Single changes to a nanobody against a Lin0512 family protein

The target is a Lin0512 family protein from Bacillota, or possibly one domain of it.

Target sequence: MGVKFIKRYIIEFGLGMDFHGQDVNKAAHKAVLDAISKSCLCGLKEILGIKDMNKDIVVNVILSTTQPEKIDKEKIKTYLPVGEVKVQSVSGGLNVPGIFIPEFGDSDNSIEVAIACIEVYIK

Starting nanobody, numbered sequentially along the chain: DVQLVESGGGVVQPGGSLRLSCVASGYGLDFPWEGWYRQAPGKEREKVAHILKRGATFYADSAKGRFTISRDESKNTVYLQMNSLRPEDTAAYYCRALNLDDAEFYWGQGTLVTVSS

All structures here are computed, and every binding outcome is a prediction from a modelled interface, not a measurement.

Step 1. With phenylalanine 105 changed to isoleucine in CDR3, the target is predicted to be engaged less well than by the parent sequence, the best design so far. The binder's Phe105 rests against target Tyr79, whereas isoleucine only grazes it. Losing that ring-to-ring contact may be the cost, and phenylalanine stays.

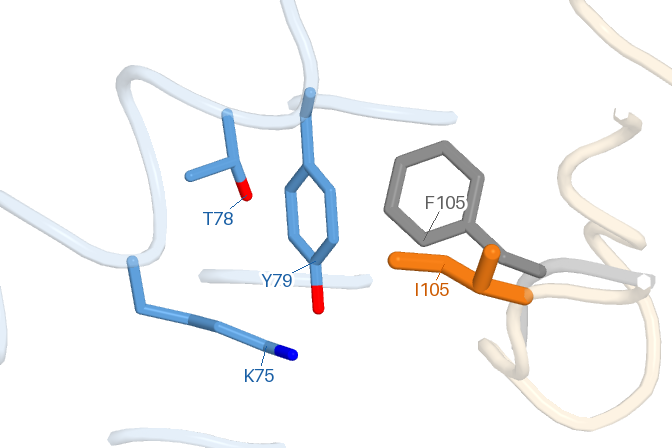
Phenylalanine 105 to isoleucine beside target Lys75, Thr78 and Tyr79, with the old side chain gray, the new one orange and the target's residues blue. Only one of the repeated predictions is pictured each time, with dashes for its possible hydrogen bonds; the description keeps to bonds found in a majority of the models.

Step 2. The predicted effect of changing aspartate 101 to serine, also in CDR3, is strongly detrimental. The binder's Asp101 only brushes target Lys30, yet the serine variant cannot be placed on the target with confidence. So faint a contact does not explain the loss, though the negative charge or an influence on loop shape may matter. Aspartate is retained.

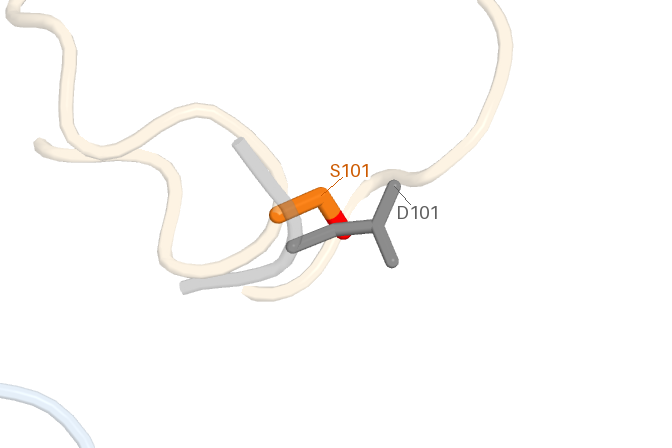
Aspartate 101 to serine, with no target residue near enough to be drawn.

Step 3. Changing leucine 98 to glutamate in CDR3 yields a binder predicted to grip the target far less firmly than the parent sequence. Leu98 lies against Leu33 and Tyr79, both on target helices, and with glutamate no reliable binding mode emerges. A carboxylate would probably give up water here with little compensation from its largely nonpolar neighbours. The change is dropped.

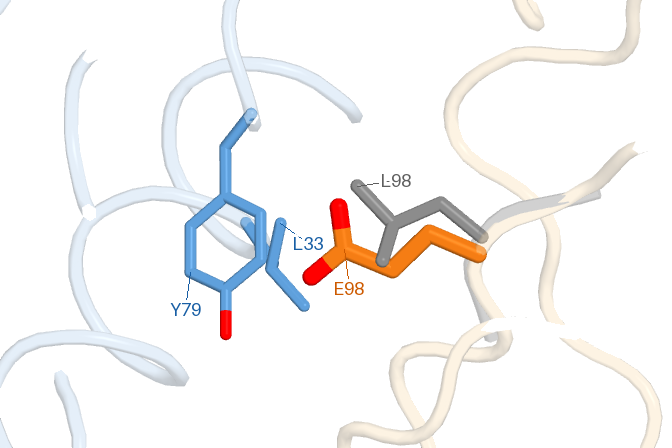
Leucine 98 to glutamate, laid onto the earlier design's pose, with target Leu33 and Tyr79.

Step 4. With phenylalanine 105 changed to valine, the target is predicted to be engaged about as well as by the parent sequence. Valine meets target Thr78 instead of Tyr79, and the nanobody shifts. Its Trp33, His50 and Phe58 gain packing against target Tyr79, Val82 and Ile57 respectively, while its Pro32 leaves target Leu33 and its Lys53 leaves target Ser37. This rearrangement may offset the missing ring in a way that isoleucine did not. With no net gain, Phe105 stays.

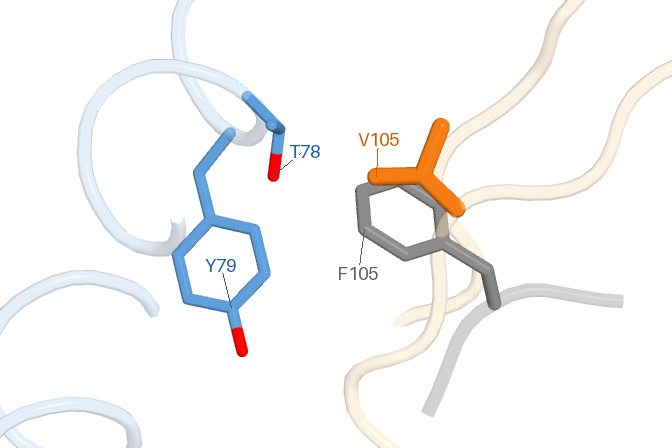
Phenylalanine 105 to valine, with target Thr78 and Tyr79.

Step 5. The computed effect on binding of changing asparagine 99 to serine in CDR3 is about neutral. Both side chains make only glancing contact with target Leu33, so exchanging one small polar group for another appears to alter little. The parent sequence is unchanged.

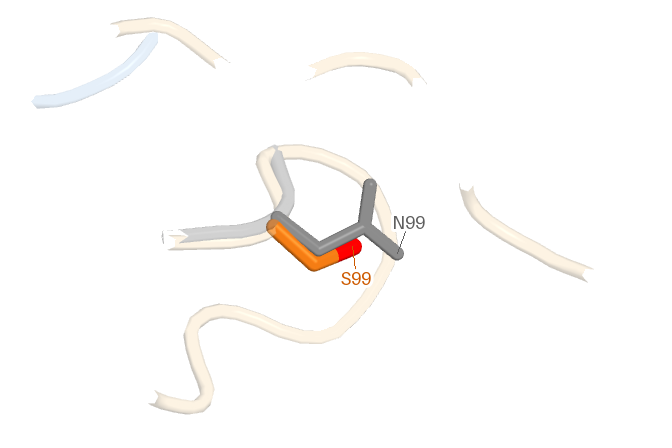
Asparagine 99 to serine, with no target residue within drawing range.

Step 6. Changing leucine 52 to isoleucine in CDR2 gives a binder expected to hold the target far less firmly than the parent sequence. The binder's Leu52 sits against Leu41 in a target loop, but the isoleucine variant has no dependable placement. As the two are isomers of similar hydrophobicity, shape is the likely issue: isoleucine branches next to the backbone, where there may be little room. Leucine is kept.

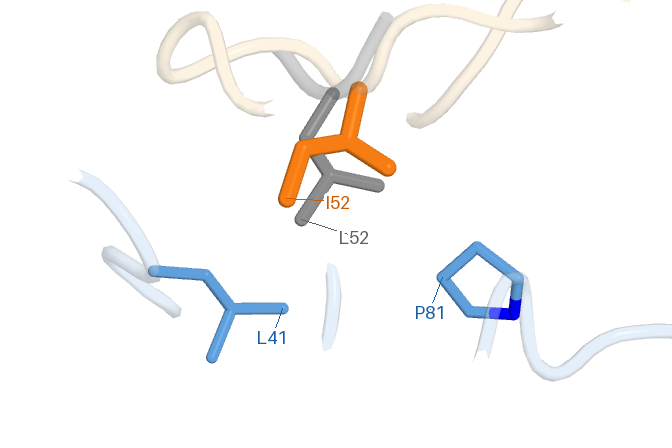
Leucine 52 to isoleucine, with target Leu41 and Pro81.

Step 7. With alanine 103 changed to isoleucine in CDR3, predicted engagement is far worse than for the parent sequence. The binder's Ala103 hydrogen-bonds through its backbone to target Tyr79, and the variant's position on the target is uncertain. Isoleucine has the same backbone groups, but its bulk plausibly keeps the loop from coming close enough to use them. Alanine remains.

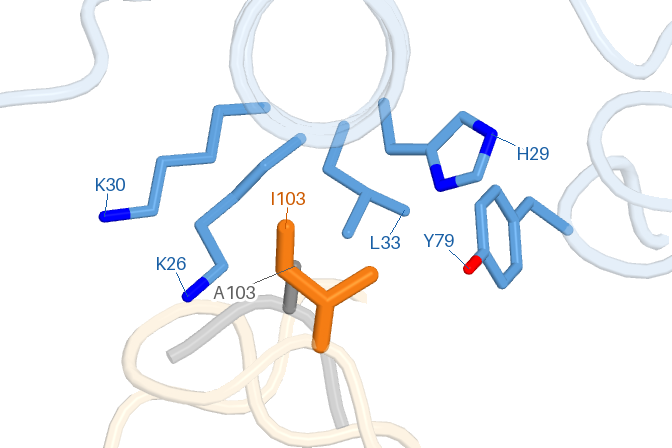
Alanine 103 to isoleucine, with target Lys26, His29, Lys30, Leu33 and Tyr79.

Step 8. The predicted effect of changing proline 32 to alanine in CDR1 is favorable. Proline packs against target Leu33 and Ile36, while alanine merely skims Ile36. Elsewhere, the binder's Leu100 gains contact with target Ser37 and its Ala56 loses target Cys42. These contacts do not readily account for a gain, though removing proline's backbone constraint may let the loops settle more comfortably. The Ala32 variant becomes the parent sequence.

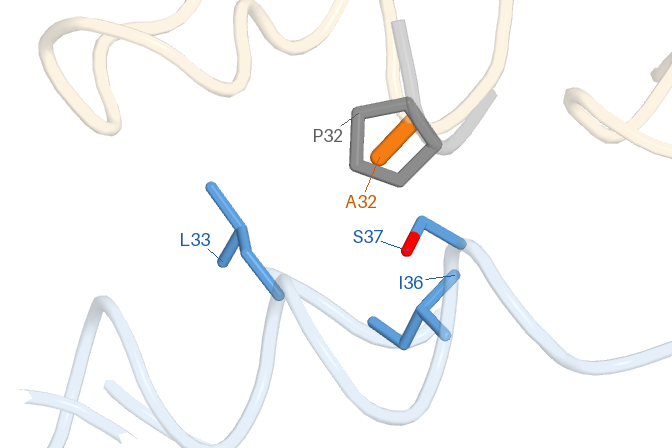
Proline 32 to alanine, with target Leu33, Ile36 and Ser37.

Step 9. Changing phenylalanine 105 to arginine yields a binder with a far weaker predicted grip than the parent sequence. Phe105 now lies against both Thr78 and Tyr79 of the target, and the arginine variant finds no convincing fit. A long, charged side chain probably substitutes poorly in this packing, and target Lys75 nearby could repel it. The change is not carried forward.

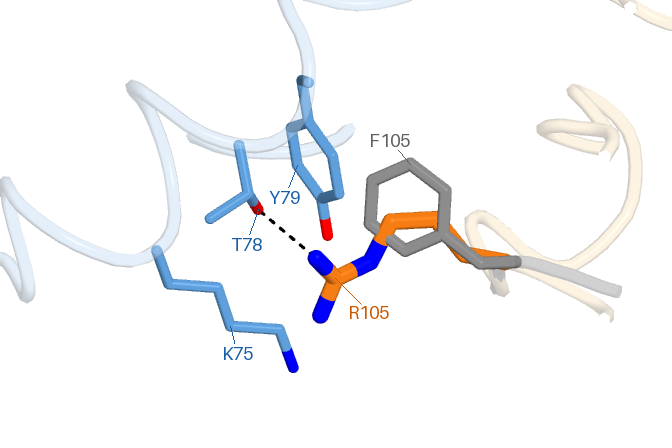
Phenylalanine 105 to arginine, with target Lys75, Thr78 and Tyr79.

Step 10. With leucine 98 changed to tyrosine, the target is predicted to be engaged far less well than by the parent sequence. Leucine's packing against target Leu33 and Tyr79 gives way to a complex that cannot be modelled reliably. Tyrosine is uncharged, so together with glutamate this suggests that the site is sensitive to size and shape as well as polarity. Leu98 stays.

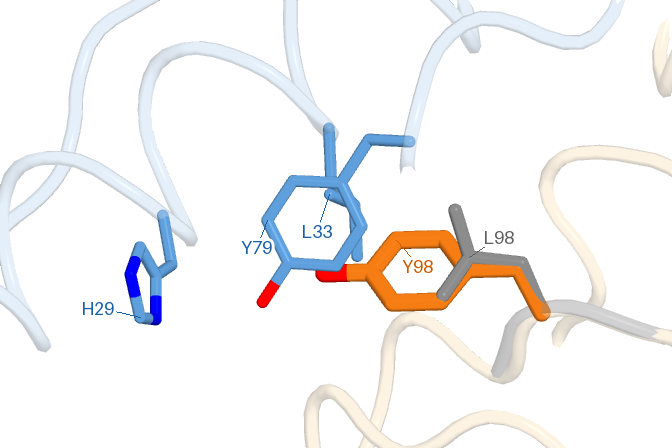
Leucine 98 to tyrosine, superposed on the earlier design's pose, with target His29, Leu33 and Tyr79.

Step 11. The modelled effect on binding of changing arginine 54 to isoleucine in CDR2 is severely detrimental. The binder's Arg54 runs along target Lys38, Ser39 and Cys40 and hydrogen-bonds to the backbone of Lys38. With isoleucine, no trustworthy arrangement is found. Backbone carbonyls at the end of a helix suit a long hydrogen-bond donor, a role that a short hydrocarbon side chain presumably cannot fill. Arginine is retained.

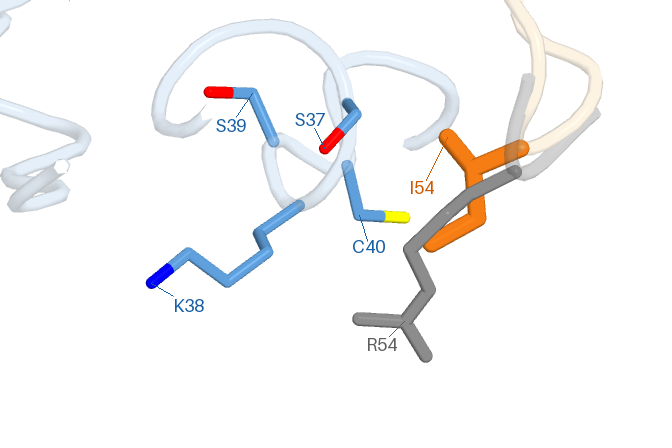
Arginine 54 to isoleucine, with target Ser37, Lys38, Ser39 and Cys40.

Step 12. Changing leucine 52 to phenylalanine yields a binder predicted to grip the target more firmly than the parent sequence. In the current parent, Leu52 is only loosely in touch with target Ser39, Leu41 and Pro81. Phenylalanine packs against Ile36, Leu41, Pro81 and Val82, while the binder's Lys47 gains packing on target Pro81 and its Ala56 recovers target Cys42. The ring appears to fill a hydrophobic hollow that leucine left partly empty, adding bulk farther from the backbone than isoleucine does. Phe52 joins Ala32 in the parent sequence.

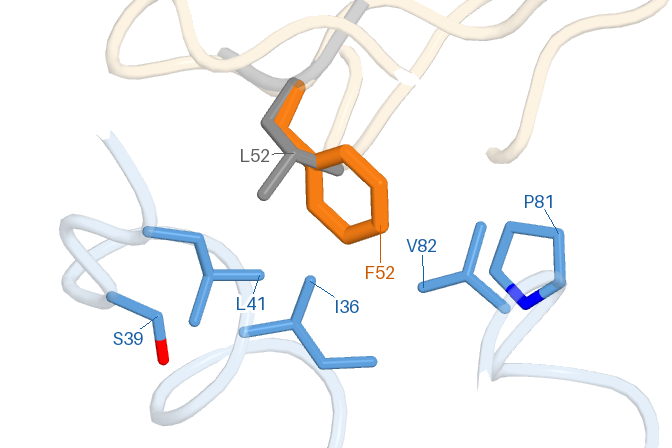
Leucine 52 to phenylalanine, with target Ile36, Ser39, Leu41, Pro81 and Val82.

Step 13. With lysine 53 changed to threonine in CDR2, the target is expected to be engaged less well than by the parent sequence. Both residues lie against target Ser37, so the contacts leave the difference unexplained. Lysine's reach or charge may contribute, and it is kept.

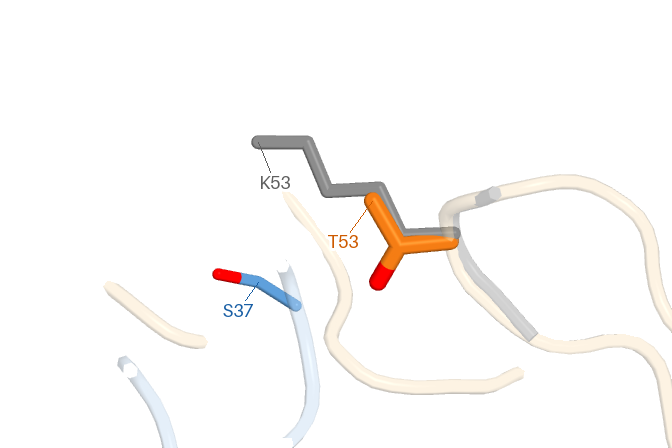
Lysine 53 to threonine, with target Ser37.

Step 14. The predicted effect of changing asparagine 99 to tyrosine is favorable. Like asparagine and serine, tyrosine scarcely reaches target Leu33, but the binder's Ala103 now packs against that residue. The benefit therefore looks indirect, perhaps because the ring helps seat CDR3 in a way the smaller side chains do not. Tyr99 enters the parent sequence alongside Ala32 and Phe52.

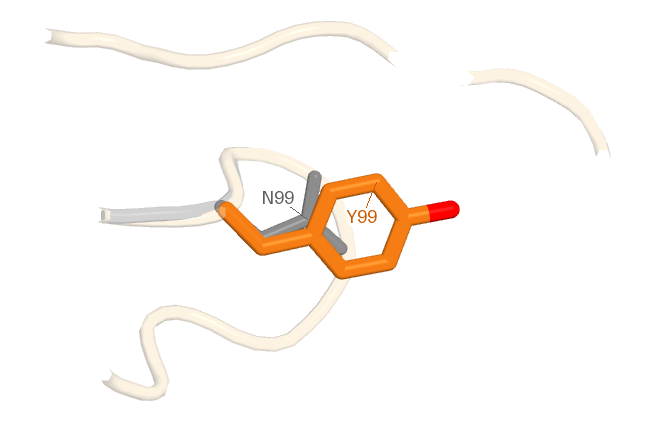
Asparagine 99 to tyrosine, with no target residue close enough to appear.

Step 15. Changing tryptophan 33 to methionine in CDR1 gives a binder predicted to hold the target far less firmly than the parent sequence. The binder's Trp33 hydrogen-bonds to the backbone of target Tyr79 and rests on Pro81. Methionine packs against both but lacks the indole NH. The binder's Lys47 and Phe52 also lose their packing on target Pro81, and its Ala103 loses target Leu33. New polar contacts evidently fail to compensate: a backbone hydrogen bond from binder Asp102 to target Lys26, and salt bridges from binder Glu104 to target Lys26 and Lys75. Tryptophan stays.

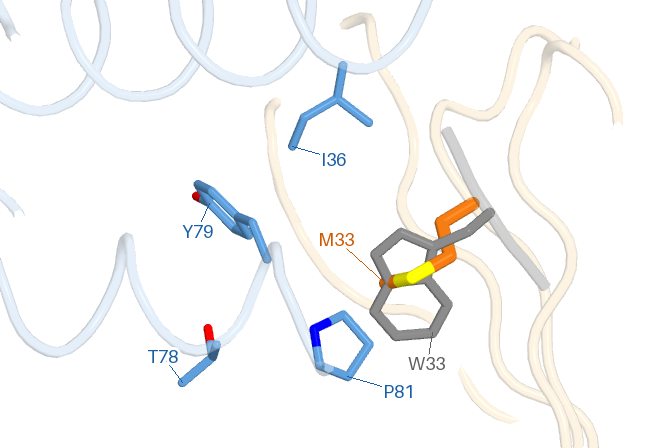
Tryptophan 33 to methionine, with target Ile36, Thr78, Tyr79 and Pro81.

Step 16. With tryptophan 33 changed to phenylalanine, predicted engagement is far poorer than for the parent sequence. The new ring packs against target Tyr79 and Pro81 but makes no hydrogen bond, while the binder's Arg54 loses target Cys40 and its Ala103 loses target Leu33. Aromatic character alone seems insufficient. Both replacements point to the indole's hydrogen bond, although both are also smaller than tryptophan. The change is dropped.

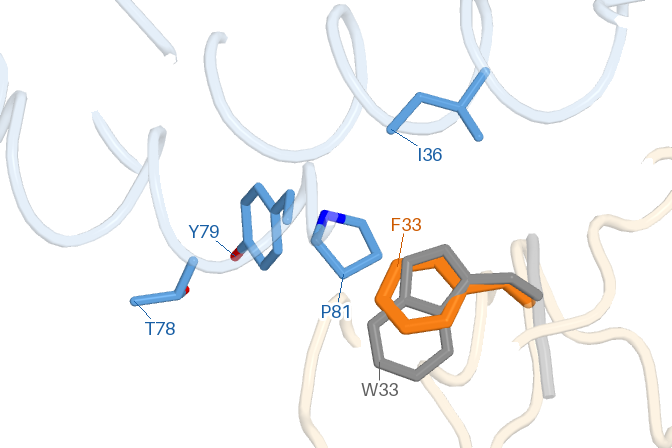
Tryptophan 33 to phenylalanine, with target Ile36, Thr78, Tyr79 and Pro81.

Step 17. The computed effect on binding of changing leucine 98 to arginine is strongly detrimental. Where leucine fits against target Leu33 and Tyr79, arginine leaves the complex without a credible arrangement. Charges of both signs have now fared badly here, consistent with a confined, nonpolar site. The parent sequence keeps leucine.

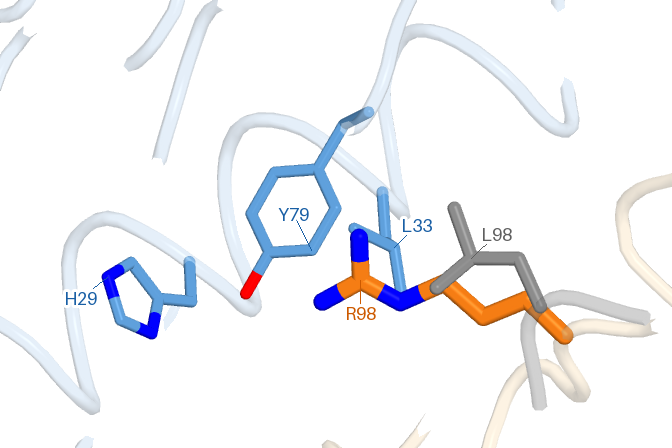
Leucine 98 to arginine, overlaid on the earlier design's pose, with target His29, Leu33 and Tyr79.

Step 18. Changing leucine 98 to phenylalanine yields a binder predicted to grip the target far less firmly than the parent sequence. Phenylalanine still packs against target Leu33 and Tyr79, but the backbone hydrogen bond from binder Ala103 to Tyr79 disappears. The larger ring may displace CDR3, which would also fit the tyrosine result and suggests that hydrophobicity needs the right shape here. Leu98 is retained.

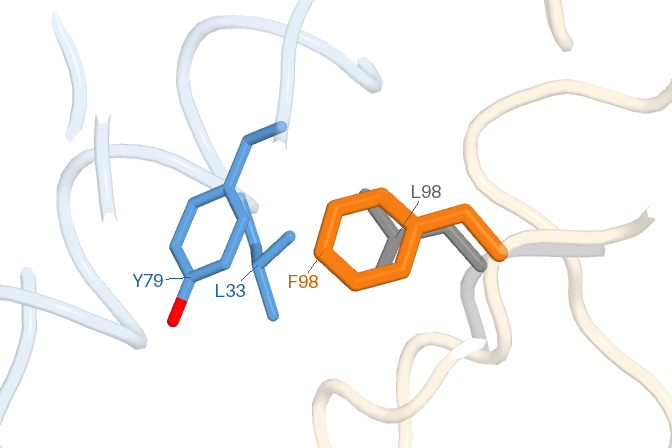
Leucine 98 to phenylalanine, with target Leu33 and Tyr79.

The best design overall is the one from step 14, combining proline 32 to alanine, leucine 52 to phenylalanine and asparagine 99 to tyrosine. Its interface is modelled with confidence, and it is predicted to bind far better than the starting nanobody.

Final sequence: DVQLVESGGGVVQPGGSLRLSCVASGYGLDFAWEGWYRQAPGKEREKVAHIFKRGATFYADSAKGRFTISRDESKNTVYLQMNSLRPEDTAAYYCRALYLDDAEFYWGQGTLVTVSS

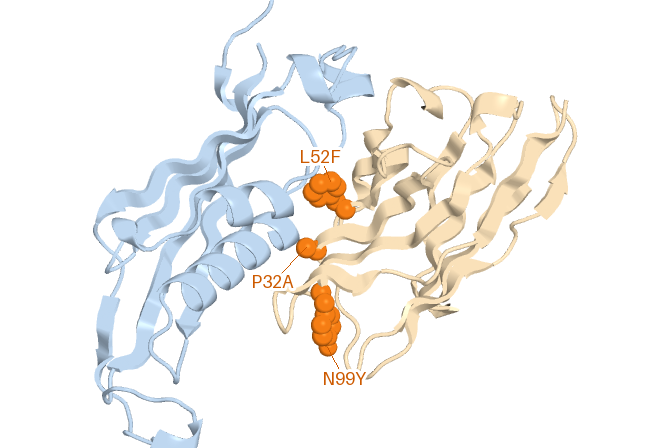
The whole final complex, with the target pale blue, the binder pale orange and the side chains that differ from the start as orange spheres.

Against this target, the predictions favor close nonpolar packing supported by hydrogen bonds to its backbone. In CDR2, phenylalanine at 52 suits the hollow formed by target Ile36, Leu41, Pro81 and Val82, with the binder's His50, Ala56 and Phe58 covering adjoining surface. At target Leu33 and Tyr79, CDR3 does best with leucine at 98 and a small alanine at 103, while phenylalanine at 105 is matched only by valine in a shifted pose. The backbone bonds come from binder Trp33 to target Tyr79, Arg54 to target Lys38, and the untested framework Lys47 to target Pro81. Alanine at 32, lysine at 53, tyrosine at 99 and aspartate at 101 are also preferred, for reasons their direct contacts do not reveal.

The binder's Asp61 sits near the like-charged target Asp52, a possible liability that no step tests. The predictions argue against charge or aromatic bulk at 98, arginine at 105, isoleucine at 52, 103 or 105, and giving up the hydrogen-bonding side chains at 33 and 54, even when new packing or salt bridges appear in exchange.